# Mutating a nanobody against a Lactuca S-protein homolog

The target is an S-protein homolog from Lactuca, possibly one domain of it: MRSSTIHNLLIFVVLTYPIASTAFSCPFTAKWNVSIISVVPNDLVVQIKSGDDDLGNHTIPFVGKYSWSFCDMLGDHILFYGYFWWGSKFQSLYLFNEAISNKFFSDVDIEHCYWFVKPEGFYVNNIPSGGGKFIKGWD

The starting nanobody, numbered sequentially along its chain: QVQLQESGGGLVQAGGSLRLSCKASGITSPILFRTWYRQAPGKERELVALISSDGDTFTVDSVKGRFTISRDNVQNTVYLEMNNLKPEDTAVYYCNALDDYDSKNYWGQGTQVTVSS

Co-folded model of the target and the binder:
């Protein structure tokens, strides 16, 4: 059982028991969607982890997208960390943390964080545009 | 639901030029990429050029310097300017849009480009 799954399971069970739905809402915290958008030629592989949980490896084709949604935690923010492979290039970084939450929170039904992965490195934005903030390059 | 319509294909002599257009309608969500693909007979569909939501462009090496992608956001139209055409550019050209909110790729019907030697 993943750390984020335990957190989401508690919310999911509360929300779905009376309604019998697979959709979820976040009654106490913001709901976030994080997207990884590939702007690199050839396949991009990402492994996403949160605590001891492994969301797995995902192959994102050029001009492709992988995204997931979650409820943030009260007090401490949930952490997502990504490991990226593009051919012989590698990088790792937080995909969601307190800094991202603080910077991009806008008090809407679903908060968004977009990671654009480019040949020069990693850009983050709260709108679906790759013109956001450069975070780091490839190793 | 996004609908895409290509136009501007045809028959052209080697060394000639064509301009393809891809008009989009039914856009209700941000579009992450507008992309041109092509498929020659007996071959797999291949990416040719793209323009991202922020206006960055990419073209594959085989057409770099000959093909240019651009867009008109008022008309919701993406263009592929093709110059110095070669017989190897002969293919059906498809435009594509990646819709952010539903994560779906939307395709046009395609337009034939034939380059005679």
């Amino acid at each position: 059982m993943r750390s984020s799954t335990i957190h989401n399971l508690l919310i999911f069970v509360v929300l779905t028991y009376p309604i019998a739905s697979t959709a979820f809402s976040c009654p106490f915290t913001a709901k976030w969607n994080v997207s990884i958008i590939s702007v690199v030629p050839n396949d991009l592989v990402v492994q996403i982890k949160s605590g001891d949980d492994d969301l797995g490896n995902h192959t994102i084709p050029f001009v492709g997208k992988y995204s997931w949604s979650f409820c943030d935690m009260l007090g401490d923010h949930i952490l997502f960390y990504g490991y990226f492979w593009w051919g012989s290039k590698f990088q790792s970084l937080y995909l969601f943390n307190e800094a991202i939450s603080n910077k991009f929170f806008s008090d809407v039904d679903i908060e968004h964080c977009y990671w654009f992965v480019k040949p020069e490195g990693f850009y983050v934005n709260n709108i679906p545009s790759g013109g956001g903030k450069f975070i780091k390059g490839w190793d | 639901q996004v609908q895409l319509q290509e136009s501007g294909g045809g028959l052209v002599q080697a060394g000639g030029s064509l301009r393809l257009s891809c008009k989009a309608s039914g856009i209700t969500s941000p579009i992450l990429f507008r992309t041109w693909y092509r498929q020659a007979p007996g071959k797999e569909r291949e990416l040719v050029a793209l323009i991202s939501s922020d206006g960055d462009t990419f073209t594959v090496d085989s057409v770099k310097g000959r093909f240019t992608i651009s867009r008109d956001n008022v008309q919701n139209t993406v263009y592929l300017e093709m110059n110095n055409l070669k017989p190897e550019d002969t293919a059906v050209y498809y435009c594509n849009a990646l819709d952010d909110y539903d994560s779906k790729n939307y395709w046009g019907q395609g337009t034939q480009v034939t380059v005679s030697s």

All structures and outcomes here are computed predictions, so experiments might show something different.

## 1. D100V and S103Y

In the binder's CDR3, Asp100 forms a salt bridge and a backbone hydrogen bond with target Lys65, and both touches and hydrogen-bonds to target Tyr114. Binder Ser103 also hydrogen-bonds to that lysine. Suppose D100V and S103Y were present: would the nanobody be a poorer binder?

Yes, a far poorer one is predicted, so the starting sequence remains the working design. No reliable binding arrangement emerges. Losing the aspartate's charge is a plausible cause, but this variant cannot separate the two mutations.

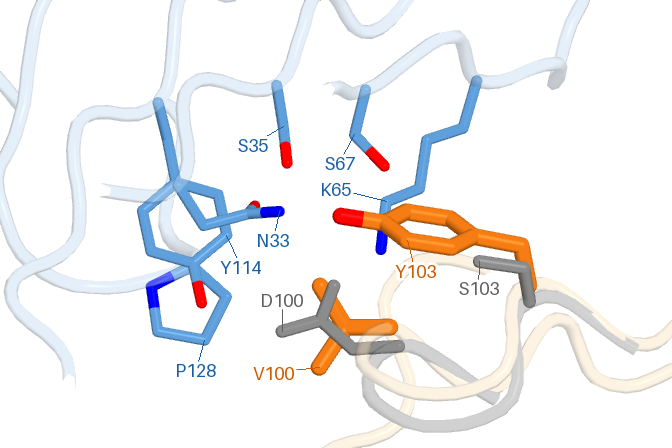
D100V and S103Y laid onto the earlier design's pose near target Lys65, Ser67 and Tyr114, with old side chains gray, new ones orange and target residues blue. Each close-up shows one of several predicted models, with close polar atoms joined by dashes; the description keeps to bonds found in a majority of the models.

## 2. D100G and S103E

Binder Asp100 and Ser103 both engage target Lys65. After D100G and S103E, which move the negative charge along the loop, does binding go down?

Yes, predicted binding falls sharply, and the nanobody cannot be placed with confidence. An acid at position 103 apparently cannot stand in for Asp100.

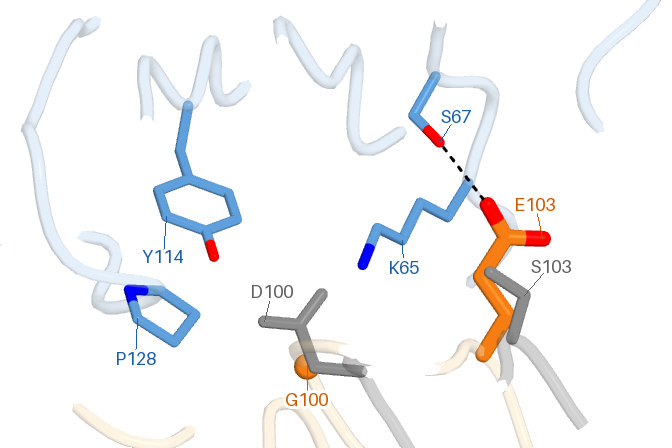
D100G and S103E beside target Lys65, Ser67, Tyr114 and Pro128.

## 3. D100G

D100G alone removes the side chain that meets target Lys65 and Tyr114. Would this variant be a stronger or a weaker candidate?

Much weaker, the prediction suggests, with no dependable pose. Glycine can still form backbone hydrogen bonds, but it lacks the carboxylate and may loosen the loop.

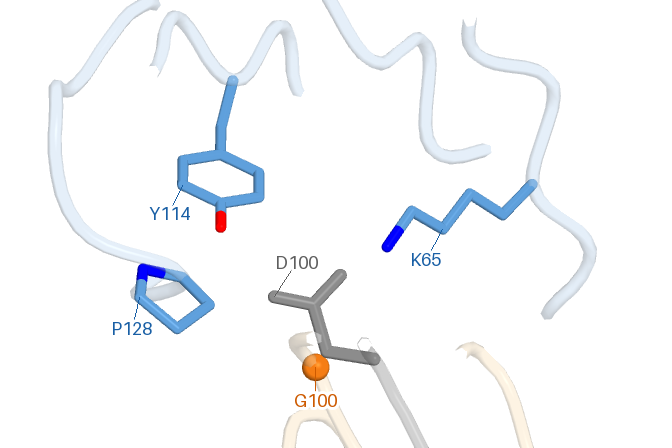
D100G with target Lys65, Tyr114 and Pro128.

## 4. S52T

Binder Ser52, in CDR2, has no steady contact with the target. Suppose S52T added a methyl group there: would binding be poorer?

No, it is predicted to improve, and S52T joins the working design. Thr52 makes no steady contact either, and binder Leu50 loses touch with target Val63, so the contacts do not explain the gain. The branched threonine may help shape the loop.

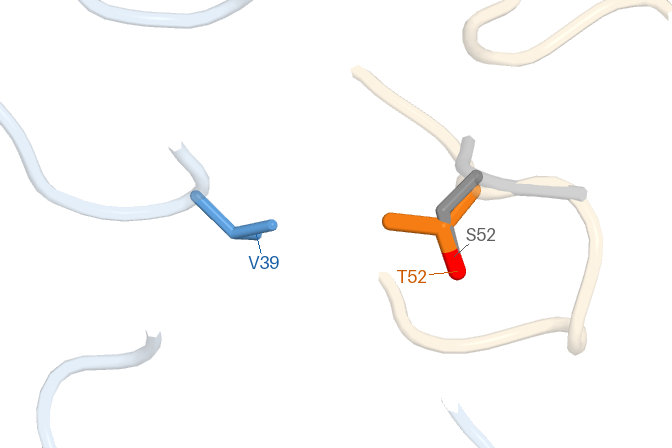
S52T near target Val39.

## 5. D100E

D100E lengthens the binder's acidic side chain, which meets target Lys65 and Tyr114, by one carbon. Does binding drop?

Yes, it drops steeply in the prediction, and no trustworthy pose remains. Charge alone seems insufficient: the site probably also depends on aspartate's shorter reach.

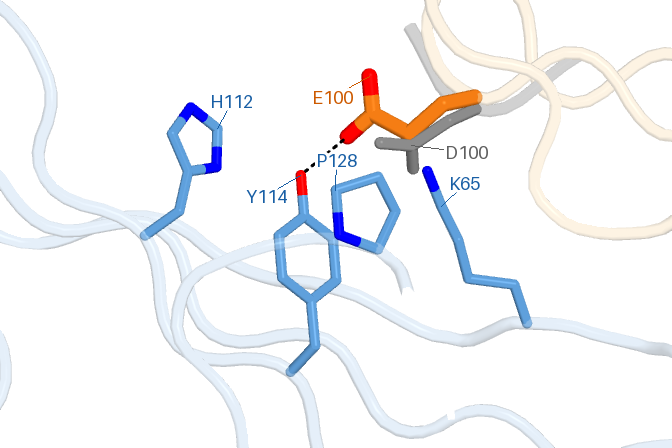
D100E with target Lys65, His112, Tyr114 and Pro128.

## 6. S103E

Binder Ser103 hydrogen-bonds to target Lys65. Would S103E, which puts an acid beside that lysine, make a stronger or a weaker candidate?

Weaker, by the prediction, so serine stays. Glu103 lies against target Lys65, forms a salt bridge with it and hydrogen-bonds to target Ser67. These contacts look favorable and do not explain the loss. Perhaps they fail to repay the cost of stripping water from the glutamate.

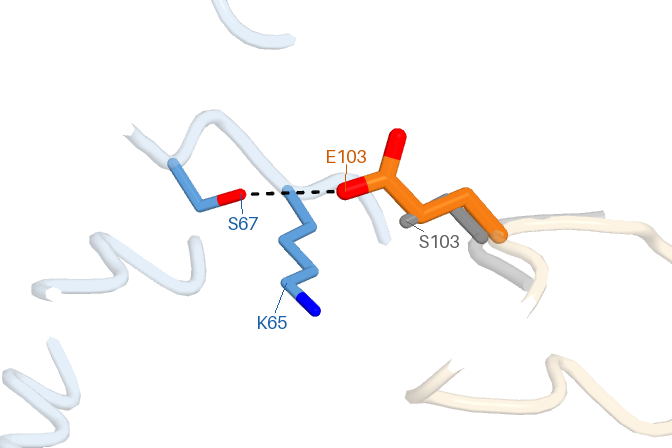
S103E beside target Lys65 and Ser67.

## 7. S103W

Suppose S103W replaced the same serine, and its hydrogen bond to target Lys65, with a bulky aromatic group. Would the nanobody be a poorer binder?

Yes, a much poorer one is expected. Trp103 presses against target Ile37, Gly64 and Lys65, while binder Asp100 loses its salt bridge and backbone hydrogen bond to that lysine and gains contact with target Pro128. Binder Leu50 trades target Phe62 for Val63. The large ring probably disrupts the pairing that anchors CDR3.

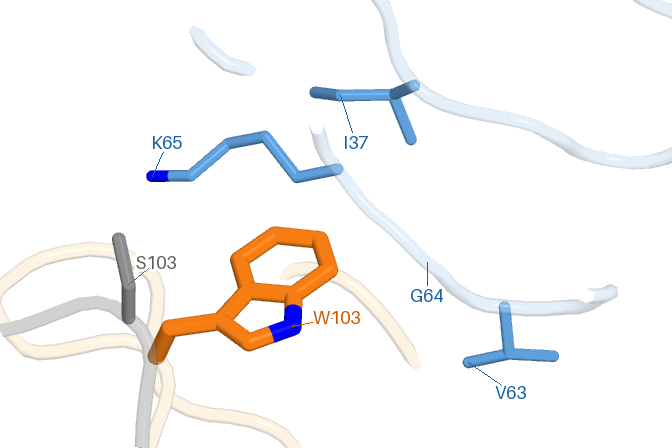
S103W with target Ile37, Val63, Gly64 and Lys65.

## 8. Y101R

Binder Tyr101, in CDR3, only grazes target Tyr114. After the Y101R mutation, does binding go down?

No, predicted binding goes up instead, and Y101R is carried forward with S52T. Arg101 has no lasting contact with the target, so the reason is unclear. An effect on loop shape or overall charge is possible.

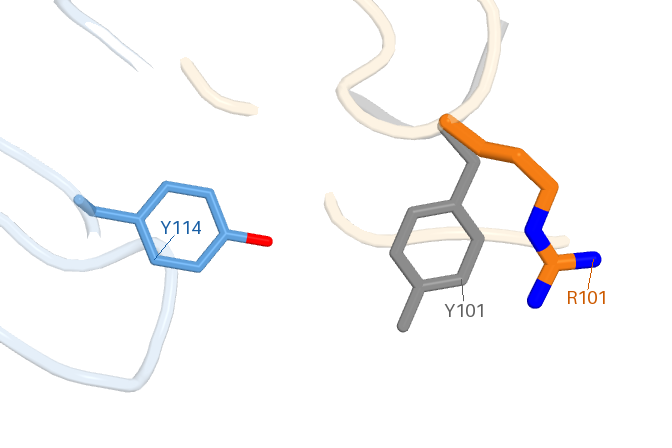
Y101R near target Tyr114.

## 9. D100W

In the working design, Asp100 keeps its bonds to target Lys65 and Tyr114 and also rests against target Pro128. Would the D100W variant be a stronger or a weaker candidate?

Far weaker, according to the prediction, with no convincing placement on the target. Tryptophan could in principle stack with tyrosine or proline, but it cannot form the salt bridge and is probably too large here.

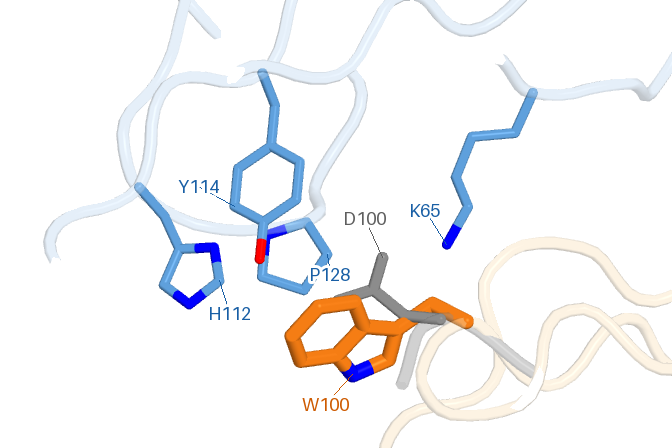
D100W with target Lys65, His112, Tyr114 and Pro128.

## 10. D56Y and D100G

Binder Asp56, in CDR2, forms a salt bridge with target Lys118, while binder Asp100 engages target Lys65, Tyr114 and Pro128. Suppose D56Y and D100G came together: would binding be poorer?

Yes, it is predicted to be poorer, and the pair is not kept. This variant does have a defined pose, in which Gly100 retains only the backbone hydrogen bond to target Lys65. Tyr56 lies against target Val39 and Lys118.

Nearby, binder Thr52, Ser53 and Asp54 gain packing against target Val39, Pro128 and Phe116, respectively. Binder Asp54 lets go of target Gly130 and Gly131, and binder Leu32 leaves target Pro128. The new CDR2 packing may partly offset the loss of Asp100.

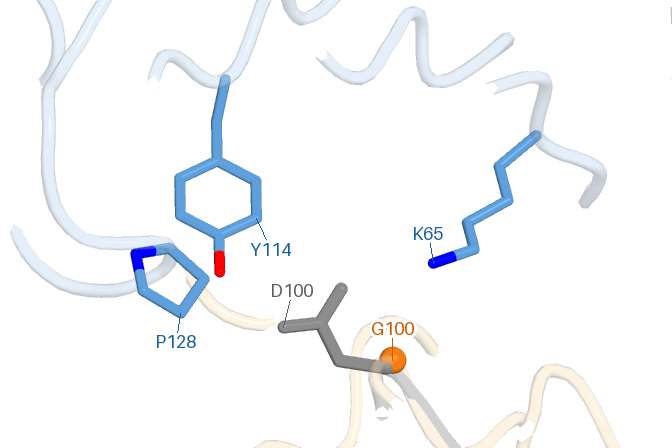
D100G in this variant, with target Lys65, Tyr114 and Pro128.

## 11. F58H and D100G

Binder Phe58, in CDR2, sits against target Pro41 and Phe62. F58H makes that ring smaller and more polar, while D100G removes the acid facing target Lys65 and Tyr114. Does binding decline?

Yes, computed binding declines greatly, and the pose is uncertain. Histidine may suit the hydrophobic patch less well, but D100G could account for the result by itself.

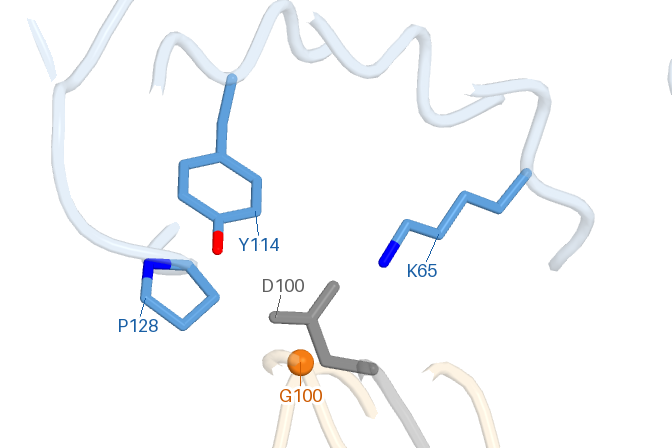
The D100G site with target Lys65, Tyr114 and Pro128.

## 12. D100G with Thr52 and Arg101 in place

Here D100G is the only change to the working design, removing the side chain that meets target Lys65, Tyr114 and Pro128. Is this a stronger or a weaker candidate?

Far weaker in the prediction, again without a reliable pose. Variant 10 differs from this one only by D56Y and suffers less, which suggests that Tyr56 helps, at least when position 100 is glycine.

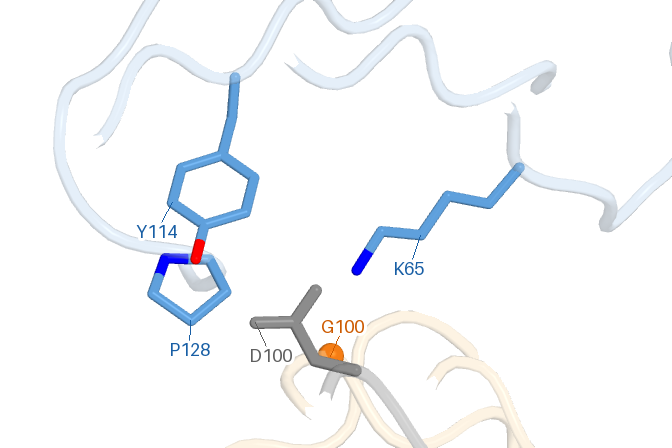
D100G beside target Lys65, Tyr114 and Pro128.

## 13. S53N

Binder Ser53, in CDR2, hydrogen-bonds to the backbone of target Pro128. Suppose S53N were present: would the nanobody bind more poorly?

No, it is predicted to bind about as well as before, and the working design keeps serine. Asn53 preserves the hydrogen bond and adds contact with target Ser129. Either small polar side chain seems able to do the job.

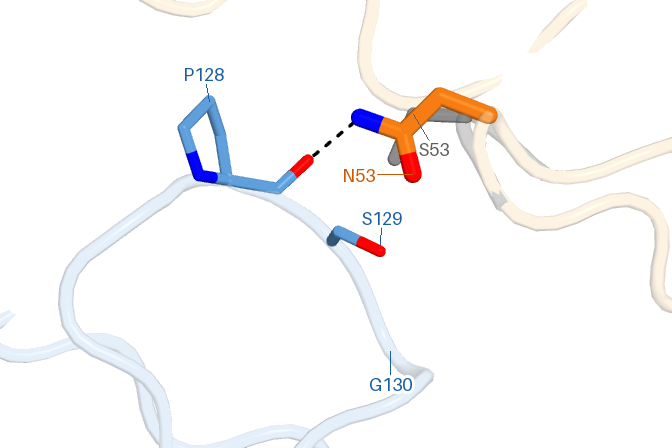
S53N with target Pro128, Ser129 and Gly130.

## 14. D56Y and S103E

Binder Asp56 pairs with the charge of target Lys118, and binder Ser103 now only brushes target Lys65. After D56Y and S103E together, does binding go down?

No, predicted binding rises, and both mutations enter the working design. Tyr56 rests on target Val39 and Lys118. Glu103 lies along target Lys65, forms a salt bridge with it and hydrogen-bonds to target Ser67. The surrounding gains and losses of contact match those in variant 10.

That shared pattern points to Tyr56 as the source of the CDR2 rearrangement, and its ring plausibly suits the valine and the lysine's hydrocarbon stem. S103E alone is unfavorable in an earlier working design, and neither mutation is tested singly in this one, so their shares of the gain are unknown.

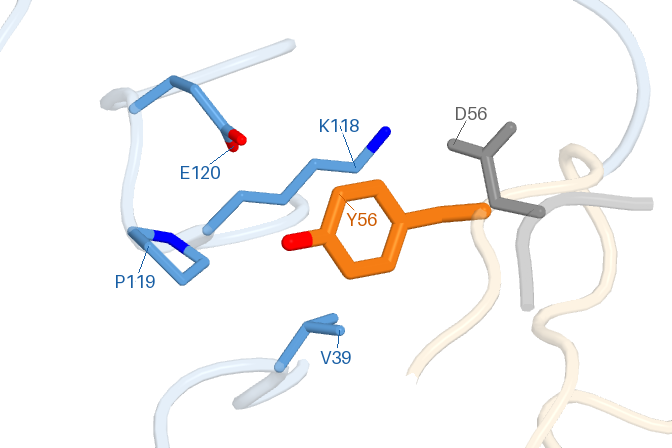
D56Y with target Val39, Lys118, Pro119 and Glu120.

## 15. Y56D and F58L

Binder Tyr56 touches target Val39 and Lys118, and binder Phe58 touches target Pro41 and Phe62. Would replacing both rings through Y56D and F58L give a stronger or a weaker candidate?

A much weaker one is predicted. Asp56 regains its salt bridge to target Lys118, but Leu58 makes only glancing contact with target Val39 and Phe62. Binder Thr52, Ser53 and Asp54 lose their added packing. Both rings may matter for covering this surface, though the variant does not separate their effects.

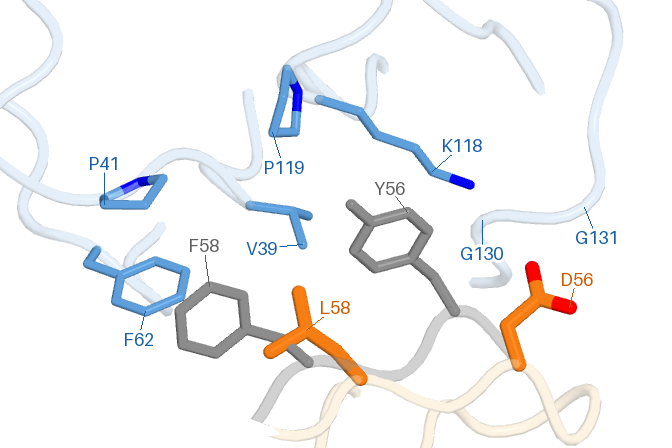
Y56D and F58L with target Val39, Pro41, Phe62 and Lys118.

## What the predictions favor

The best design carries S52T, D56Y, Y101R and S103E. It has a confidently modelled interface and is predicted to bind far better than the starting nanobody.

Its sequence: QVQLQESGGGLVQAGGSLRLSCKASGITSPILFRTWYRQAPGKERELVALITSDGYTFTVDSVKGRFTISRDNVQNTVYLEMNNLKPEDTAVYYCNALDDRDEKNYWGQGTQVTVSS

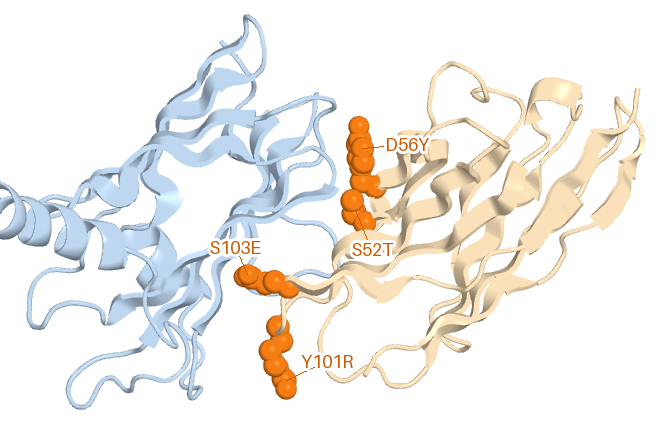
The whole final complex, with the target pale blue, the binder pale orange and side chains that differ from the start as orange spheres.

Above all, the predictions favor aspartate at binder position 100, facing target Lys65 and Tyr114. Every variant that replaces it fares worse, even with glutamate.

They also favor broad hydrophobic contact. Binder Tyr56 and Phe58 supply aromatic rings for target Val39, Lys118, Pro41 and Phe62. Binder Pro30, Leu32, Phe33, Leu47 and Leu50 help cover target Pro128, Ile37, Val39, Val63 and Phe62, although no variant tests them.

Elsewhere in the binder, serine or asparagine serves at position 53 to bond with the target's backbone. Threonine at 52 and arginine at 101 are favored for reasons that remain unclear, and glutamate at 103 is supported only alongside Tyr56.

The changes to avoid, by these predictions, are replacing the binder's Asp100, crowding it with tryptophan at 103, and removing the rings at 56 and 58 together.